Our target was a DUF4307 domain-containing protein from Dermacoccaceae: MPLPRPAPGQAKWWVIGTVGVALGVALATWWGISASQGVTWNDAGHSIVDDRSVQVRFDVTADTDKGVTCSIKALAVDHSTVGSKQVAYPPSKYPSTRYVATIATTERATTATVDSCEYTP

We started from this antibody Fv: VH: EVQLVESGGGLVQPGGSLRLSCAASGFTFSDAVYHWVRQSPGKGLEWVARIFTENGGTRYADSVKGRFTISADTSKNTAYLQMNSLRAEDTAIYYCSRSDEEYAYALAYWGQGTLVTVSS VL: DIQMTQSPILLSASVGDRVTITCRASQDTDNEFAWYQQRTNGSPRLLIYSDNRLNSGVPSRFSGSRSGTDFTLTISSLQPEDIADYYCQQHNIDYITFGAGTKVEIK

Structure prediction before any mutation:
Amino acid sequence: MPLPRPAPGQAKWWVIGTVGVALGVALATWWGISASQGVTWNDAGHSIVDDRSVQVRFDVTADTDKGVTCSIKALAVDHSTVGSKQVAYPPSKYPSTRYVATIATTERATTATVDSCEYTP
Amino acid sequence: EVQLVESGGGLVQPGGSLRLSCAASGFTFSDAVYHWVRQSPGKGLEWVARIFTENGGTRYADSVKGRFTISADTSKNTAYLQMNSLRAEDTAIYYCSRSDEEYAYALAYWGQGTLVTVSS
Amino acid sequence: DIQMTQSPILLSASVGDRVTITCRASQDTDNEFAWYQQRTNGSPRLLIYSDNRLNSGVPSRFSGSRSGTDFTLTISSLQPEDIADYYCQQHNIDYITFGAGTKVEIK
Repeated sequence: MPLPRPAPGQAKWWVIGTVGVALGVALATWWGISASQGVTWNDAGHSIVDDRSVQVRFDVTADTDKGVTCSIKALAVDHSTVGSKQVAYPPSKYPSTRYVATIATTERATTATVDSCEYTP
Repeated sequence: EVQLVESGGGLVQPGGSLRLSCAASGFTFSDAVYHWVRQSPGKGLEWVARIFTENGGTRYADSVKGRFTISADTSKNTAYLQMNSLRAEDTAIYYCSRSDEEYAYALAYWGQGTLVTVSS
Repeated sequence: DIQMTQSPILLSASVGDRVTITCRASQDTDNEFAWYQQRTNGSPRLLIYSDNRLNSGVPSRFSGSRSGTDFTLTISSLQPEDIADYYCQQHNIDYITFGAGTKVEIK
């Protein structure tokens, strides 16, 4: 299958087309990255309740007119997941809000953390 | 309607025992933390004990450790405080309170209180 | 164990005044913070939790804030029905500590 060969003087169209595709890909990539960001979170610690429970504290920064759904998990000493939970929160009137959640575990956890938060549809 | 109703208060002599009850209605008993908080004129509000109803995990204030026992019966939607070796300084109104995840485990629900008087 | 130093013990103000009650924790912590109101012969009532979030049914004239170990309850315009005792509180999984309380009255 031969590659296309532009006529003399046609090389500028190949350059323009390549630049156009590259710009389109860059804009689509930038737009996709921007659209996937809008909720941020930070861990604010955890507390071991007992051999089957752990509490996680975290801050969520998000739009005040949207609810958020967060996935949280508890880990054992070997880093295996021993509990997980998904919690939906209504819109907060504060840009950053502290939440506390308790995760039931199948064995003793050593830590708990937030996997992710996203806007509730 | 959600409600917490304490009962079992009364007059008791020093060294005596008393069992307080906190009947919960209008919400799921097993997904919360139940507390006893007492109030006397000299101390204001003083937290006494709590129990996680899901797993039975308990915590106590140092002032009551070894003398008081908090427990729960999920089939009766009731939390209990067994008070032994009572002292005059245990005289107070005892409130039952409930905390849950919705309020970041702040004490969002309170009963009316029950009076315990320890006097010879 | 974390001590809560609440001030003032007694606050006298006129209707319409802005009043401020302060609690200081004895050390900086990740603990949750709350404010409670107790009217004469009533049970405590949760006003503010998570430092600054209003409980359902609490008038918007109440607000809470945190700066380091200092926690503040503010009533922007004191009303006659706000006559009560006010308690700050911190809590974690192991224990709960209340401040000594502030009596608010109308002068």

The site lay mostly on the target's strands, where hydrophobic Val49 and Val100 sat among polar Gln55 and Thr102 and basic Arg57, Lys85 and Arg98. I'll mark antibody residues as heavy or light, numbered sequentially along each chain; unmarked residues are the target's. Every structure was computed, and every effect came from a prediction of the interface, not a measurement.

## Trial 1

Binding was evaluated for heavy Glu101→Phe / light Glu32→Gln, which was predicted to hurt it. Heavy Glu101 had formed a salt bridge with Lys85, and light Glu32 had rested against Arg98 and Val100. The variant could not be placed reliably, perhaps because two acids facing basic residues were gone.

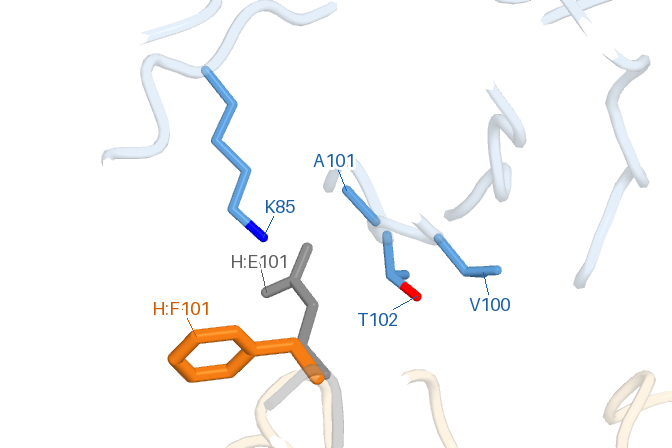
Heavy Glu101→Phe on the earlier pose, with the old side chain gray, the new orange, and target residues including Lys85 blue. Here and below, any dashes link polar atoms that lie close in one sampled model; only those that persist from model to model count as bonds in the text.

## Trial 2

Heavy Tyr105→Phe / light Ile93→Leu was classed as sharply lowering predicted affinity. Heavy Tyr105 had hydrogen-bonded to Thr102, while light Ile93 met Val49. Removing a hydroxyl and moving a branch left no trustworthy pose, though either swap could have been responsible.

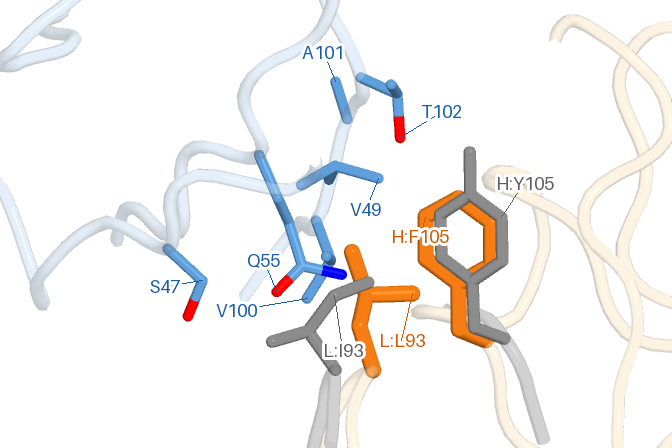
Heavy Tyr105→Phe / light Ile93→Leu, with Val49, Gln55 and Thr102.

## Trial 3

The heavy Ala104→Pro / heavy Ala106→Gly / light Asn52→Asp variant was expected to bind far less strongly. Heavy Ala104 had touched Val100 and light Asn52 had engaged Tyr94; heavy Ala106 had no steady partner. The new pose was uncertain, possibly because proline and glycine reshaped the loop. The starting design stayed.

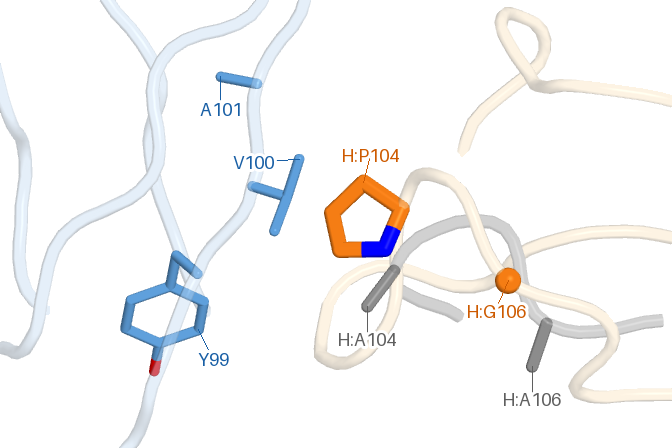
Heavy Ala104→Pro / heavy Ala106→Gly, with Tyr99, Val100 and Ala101.

## Trial 4

With light Glu32→Asp / light Asp94→Asn, the best design so far was outperformed in predicted binding. The shorter light Asp32 only grazed Arg57, Arg98 and Val100. But light Asn94 hydrogen-bonded to the Ile48 backbone, where aspartate had made no steady contact, plausibly because an amide can donate a hydrogen bond. Light Asp30 also reached Ala44. Both swaps were kept.

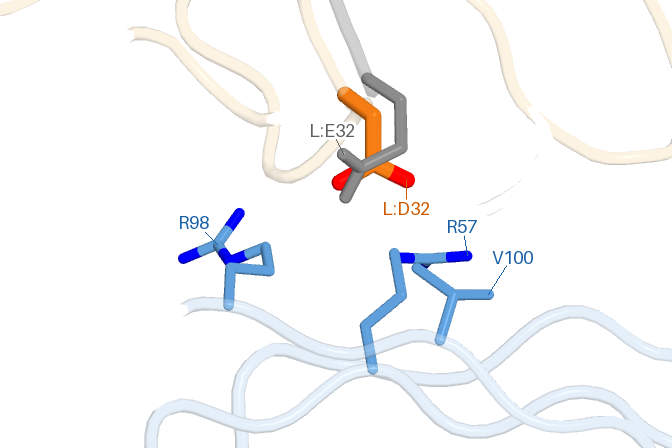
Light Glu32→Asp, with Arg57, Arg98 and Val100.

## Trial 5

Owing to light Asp32→Gln / light Leu54→Phe, the modelled complex weakened. Light Gln32 actually sat closer against Arg57, Arg98 and Val100, and light Phe54 kept the backbone bond to Tyr94. The cost may have been losing a negative charge near two arginines, or heavy Tyr105 slipping off Gln55.

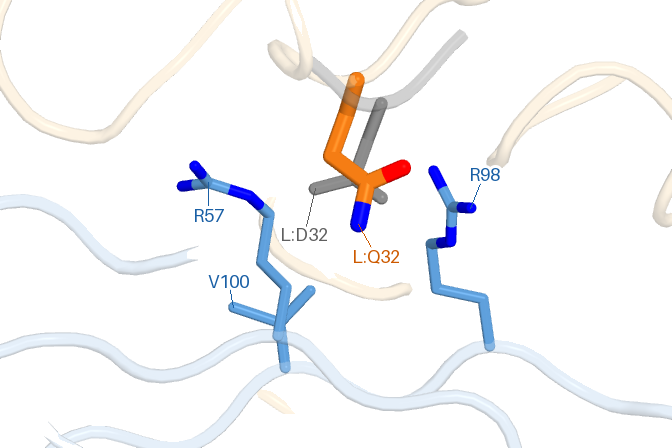
Light Asp32→Gln, with Arg57, Arg98 and Val100.

## Trial 6

On evaluation, heavy Glu101→Asp / light Asn92→Asp / light Ile93→Val hurt predicted binding. Light Asp92 gained a hydrogen bond to Ser47 and a salt bridge with Arg57, and light Val93 still met Val49 and Gln55. However, heavy Asp101 lost the links to Lys85 and the Thr102 backbone, which may have outweighed those gains.

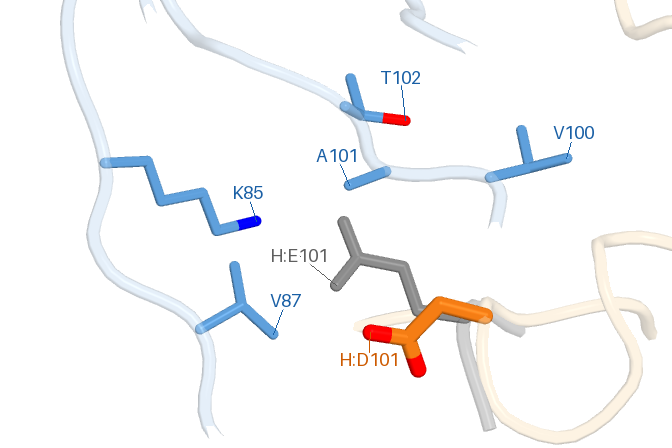
Heavy Glu101→Asp, with Lys85, Val100 and Thr102.

## Trial 7

Heavy Asn55→Lys / light Asp30→Tyr was computed to be strongly affinity-lowering. Heavy Asn55 had hydrogen-bonded to Asp50, and light Asp30 had touched Ala44 while its backbone bonded to Arg57 and Arg98. Both replacements were larger and changed the charge, but without a dependable pose the cause remained open.

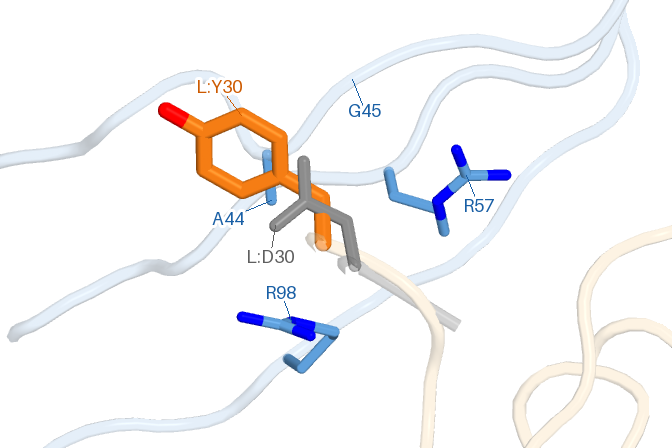
Light Asp30→Tyr, with Ala44, Arg57 and Arg98.

## Trial 8

The heavy Phe52→Thr / light Asp30→Trp / light Leu54→Met variant was predicted to bind less strongly. Heavy Phe52 had covered Val49 and Thr102, whereas the smaller threonine merely brushed Val49. Light Trp30 kept Ala44 and Arg57 but lost the bond to Arg98, and light Met54 lost the bond to Tyr94. Any of these losses could have contributed.

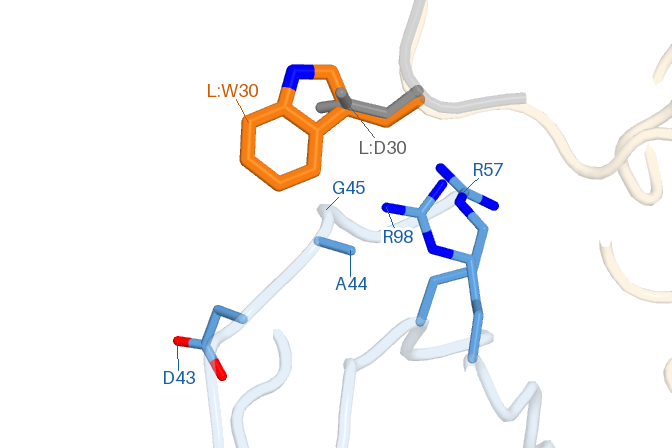
Light Asp30→Trp, with Ala44, Arg57 and Arg98.

## Trial 9

Set against heavy Asn55→Trp / heavy Glu101→Tyr / light Asn92→Gln, the best design so far remained much the better predicted binder. Light Asn92 had contributed little contact, but the heavy swaps replaced the polar partners of Asp50 and Lys85 with bulky rings. That may be why no convincing pose emerged.

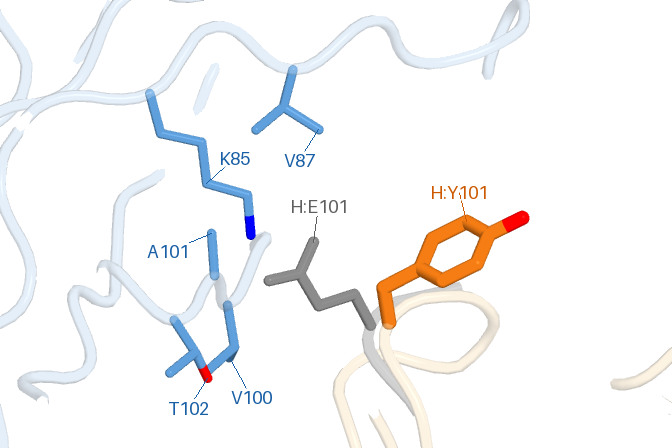
Heavy Glu101→Tyr on the earlier pose, with Lys85, Val87 and Thr102.

## Trial 10

With light Ser50→Asp / light Ile93→Lys / light Asn94→Ser, the predicted complex weakened greatly and its arrangement became uncertain. Light Ser50 and light Asn94 had bonded to the backbones of Arg98 and Ile48, respectively. Light Ile93 had lain against Val49 and Gln55, where a charged lysine probably fitted poorly.

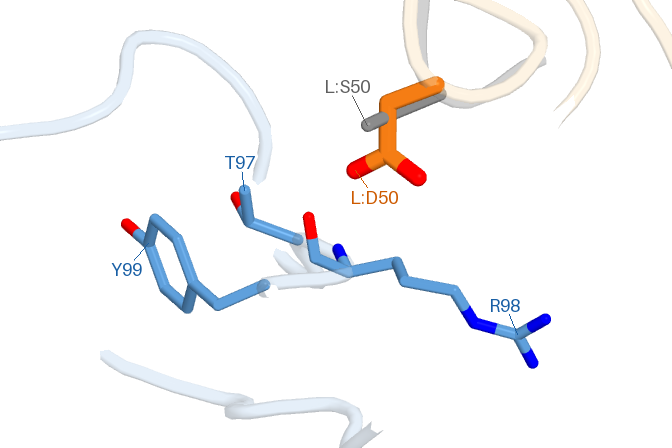
Light Ser50→Asp on the earlier pose, with Thr97, Arg98 and Tyr99.

## Trial 11

Binding was computed for heavy Val33→Phe / heavy Ser99→Gln / heavy Glu101→Asp, which helped it. Heavy Phe33 reached Thr102, as valine had not, while heavy position 99 still lacked a steady contact. The pose shifted, bringing heavy Phe52 and heavy Glu54 onto Ala104 while giving up hydrogen bonds from heavy Asn55 to Asp50 and heavy Tyr105 to Thr102.

Notice that heavy Asp101 now kept the Lys85 salt bridge and the Thr102 backbone bond, unlike in trial 6. The shorter acid's fit apparently depended on its neighbours. All three swaps were carried forward.

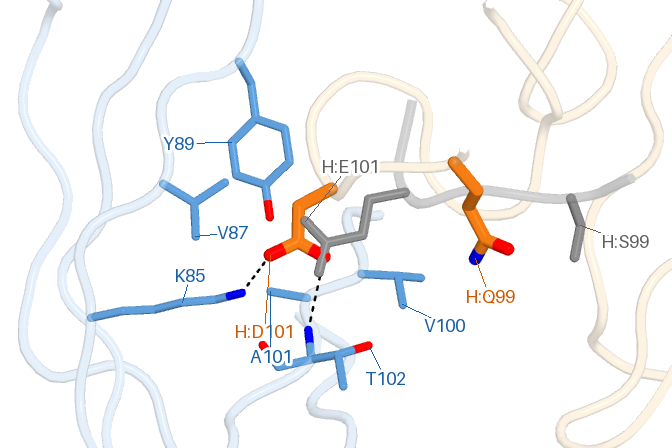
Heavy Glu101→Asp / heavy Ser99→Gln, with Lys85, Val87 and Thr102.

## Trial 12

Heavy Phe52→Asn / heavy Tyr105→Trp was rated as greatly reducing expected affinity. Heavy Phe52 had spanned Ser53, Thr102 and Ala104, and heavy Tyr105 had bonded to Gln55 and leaned on Val100. Removing one ring and enlarging the other may have spoiled that fit; the variant found no reliable placement.

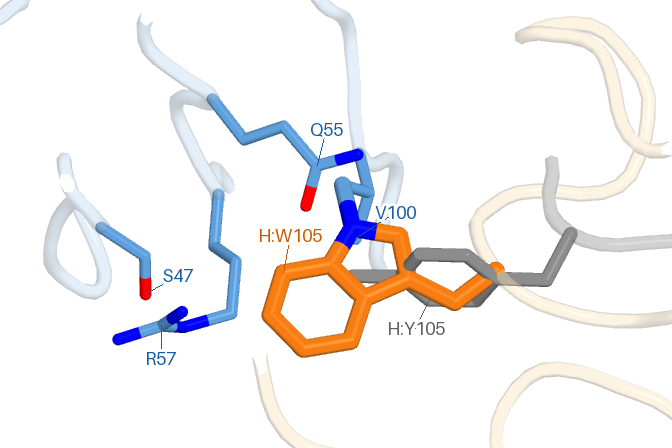
Heavy Tyr105→Trp, with Gln55, Arg57 and Val100.

## Trial 13

The heavy Arg50→Ala / heavy Tyr105→Leu variant was expected to bind less strongly. Heavy Ala50 gave up only a glancing contact with Val49. Heavy Leu105 still touched Gln55 and Val100 but had no hydroxyl to bond with Gln55, and light Asn52 lost its bond to Tyr94. Packing alone seemed insufficient here.

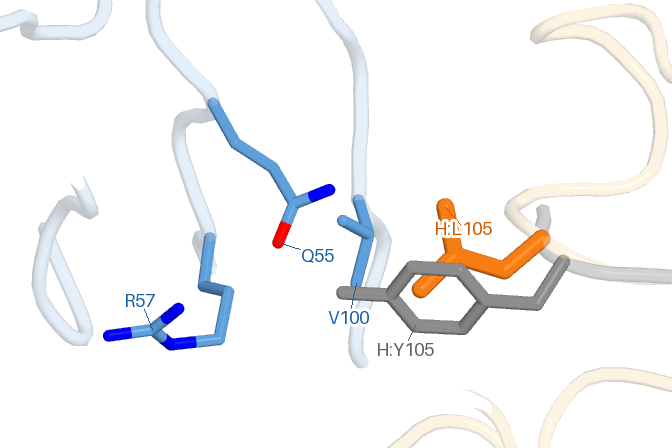
Heavy Tyr105→Leu, with Gln55, Arg57 and Val100.

## Trial 14

Compared with heavy Phe52→Trp / light Tyr49→Asn, the best design so far was predicted to bind far better. Heavy Trp52 added Ile103 to the old contacts, and light Asn49 lost a faint one with Pro90. Elsewhere, heavy Glu54 left Ala104, heavy Asn55 left Arg52, and the salt bridge from heavy Asp101 to Lys85 broke. Perhaps the bigger ring displaced its neighbours.

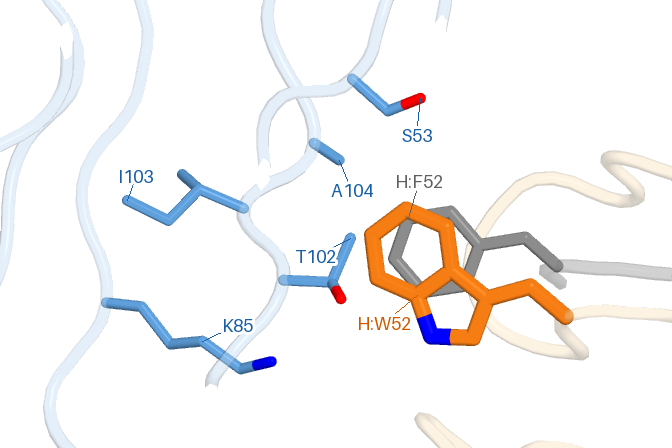
Heavy Phe52→Trp, with Ser53, Thr102, Ile103 and Ala104.

## Trial 15

Owing to heavy Phe33→Leu / heavy Asp101→Leu / heavy Tyr105→Glu, the computed complex weakened severely, leaving no credible pose. The swaps removed a ring from Thr102, an acid from Lys85, and a ring from Gln55 and Val100. Putting a charge beside hydrophobic Val100 may have added to the cost.

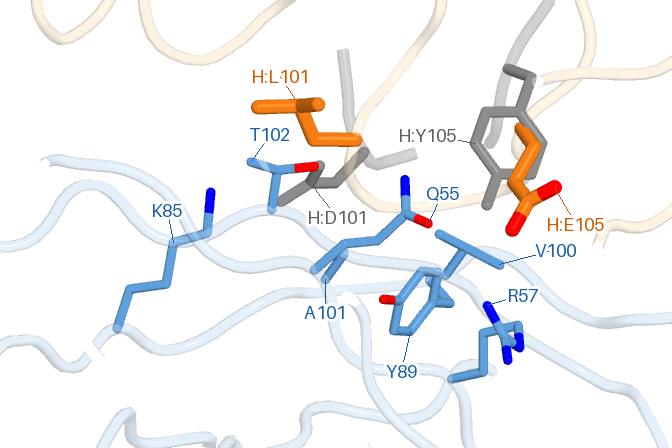
Heavy Asp101→Leu / heavy Tyr105→Glu, with Gln55, Lys85 and Val100.

## Trial 16

When evaluated, heavy Phe52→Tyr / heavy Gly57→Ser / light Asn52→Asp helped predicted binding. Heavy Tyr52 stayed against Thr102 and Ala104 and added a hydrogen bond to the Thr102 backbone. Heavy Ser57 bonded to Asp50, which glycine had scarcely reached.

The pose shifted again, and heavy Asp101 traded its Lys85 and Thr102 links for a bond to Tyr89. Light Asp52 let go of Tyr94, so the new hydroxyls seemed the likelier source of the gain, though neither was tested alone. All three swaps were kept.

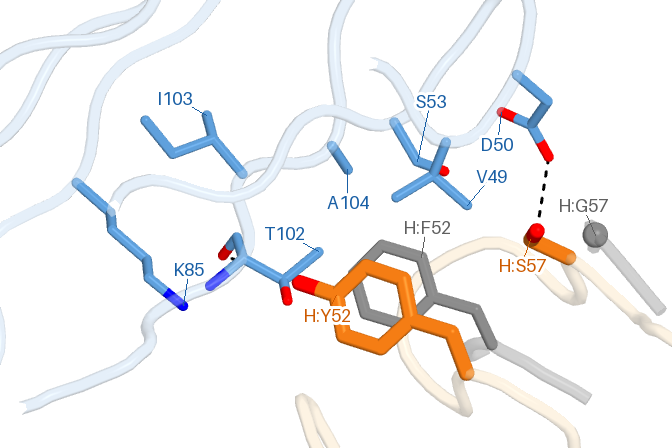
Heavy Phe52→Tyr / heavy Gly57→Ser, with Asp50, Thr102 and Ala104.

## Trial 17

Heavy Tyr52→Gln / heavy Arg59→Ala / light Asp32→Glu was predicted to be strongly affinity-lowering. Heavy Tyr52 and heavy Arg59 had bonded to the backbones of Thr102 and Val49, and light Asp32 by now formed a salt bridge with Arg98. With all three changed and the pose unresolved, their shares could not be separated.

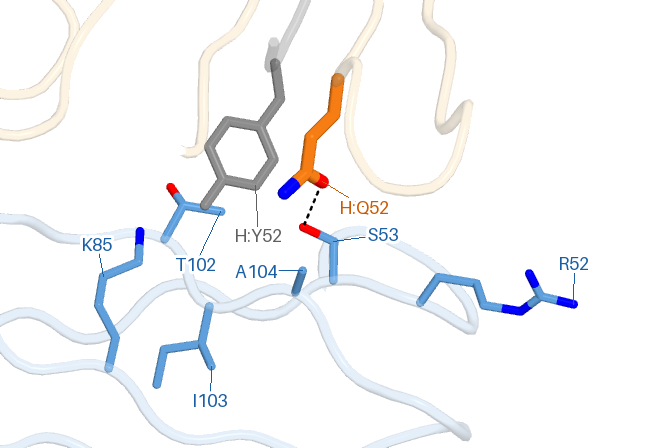
Heavy Tyr52→Gln, with Ser53, Thr102 and Ala104.

## What this target wants

The best design overall came from trial 16, with far better predicted binding than the start: VH: EVQLVESGGGLVQPGGSLRLSCAASGFTFSDAFYHWVRQSPGKGLEWVARIYTENGSTRYADSVKGRFTISADTSKNTAYLQMNSLRAEDTAIYYCSRQDDEYAYALAYWGQGTLVTVSS VL: DIQMTQSPILLSASVGDRVTITCRASQDTDNDFAWYQQRTNGSPRLLIYSDDRLNSGVPSRFSGSRSGTDFTLTISSLQPEDIADYYCQQHNINYITFGAGTKVEIK

It carried heavy Val33→Phe / Phe52→Tyr / Gly57→Ser / Ser99→Gln / Glu101→Asp and light Glu32→Asp / Asn52→Asp / Asp94→Asn, and its interface was modelled with confidence.

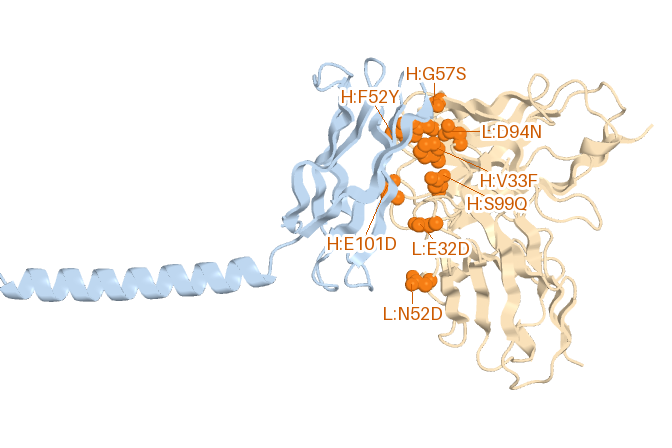
The final complex, with the target pale blue, the binder pale orange, and side chains changed from the start as orange spheres.

So what did the predictions favor? They favored rings against the strands: phenylalanine at heavy 33 on Thr102, tyrosine at heavy 52 over Thr102 and Ala104, and tyrosine at heavy 105 on Val100, with both tyrosines also hydrogen-bonding. They favored acids at light 32, facing Arg98, and at heavy 101, near Lys85 and Tyr89. Around these, polar side chains at heavy 55, 57 and 59 bonded to the stretch from Val49 to Ser53.

Because swaps always came in groups, the cautions are inferences: avoid neutralizing those acids, replacing heavy Tyr105, or making heavy 52 either small or as bulky as tryptophan.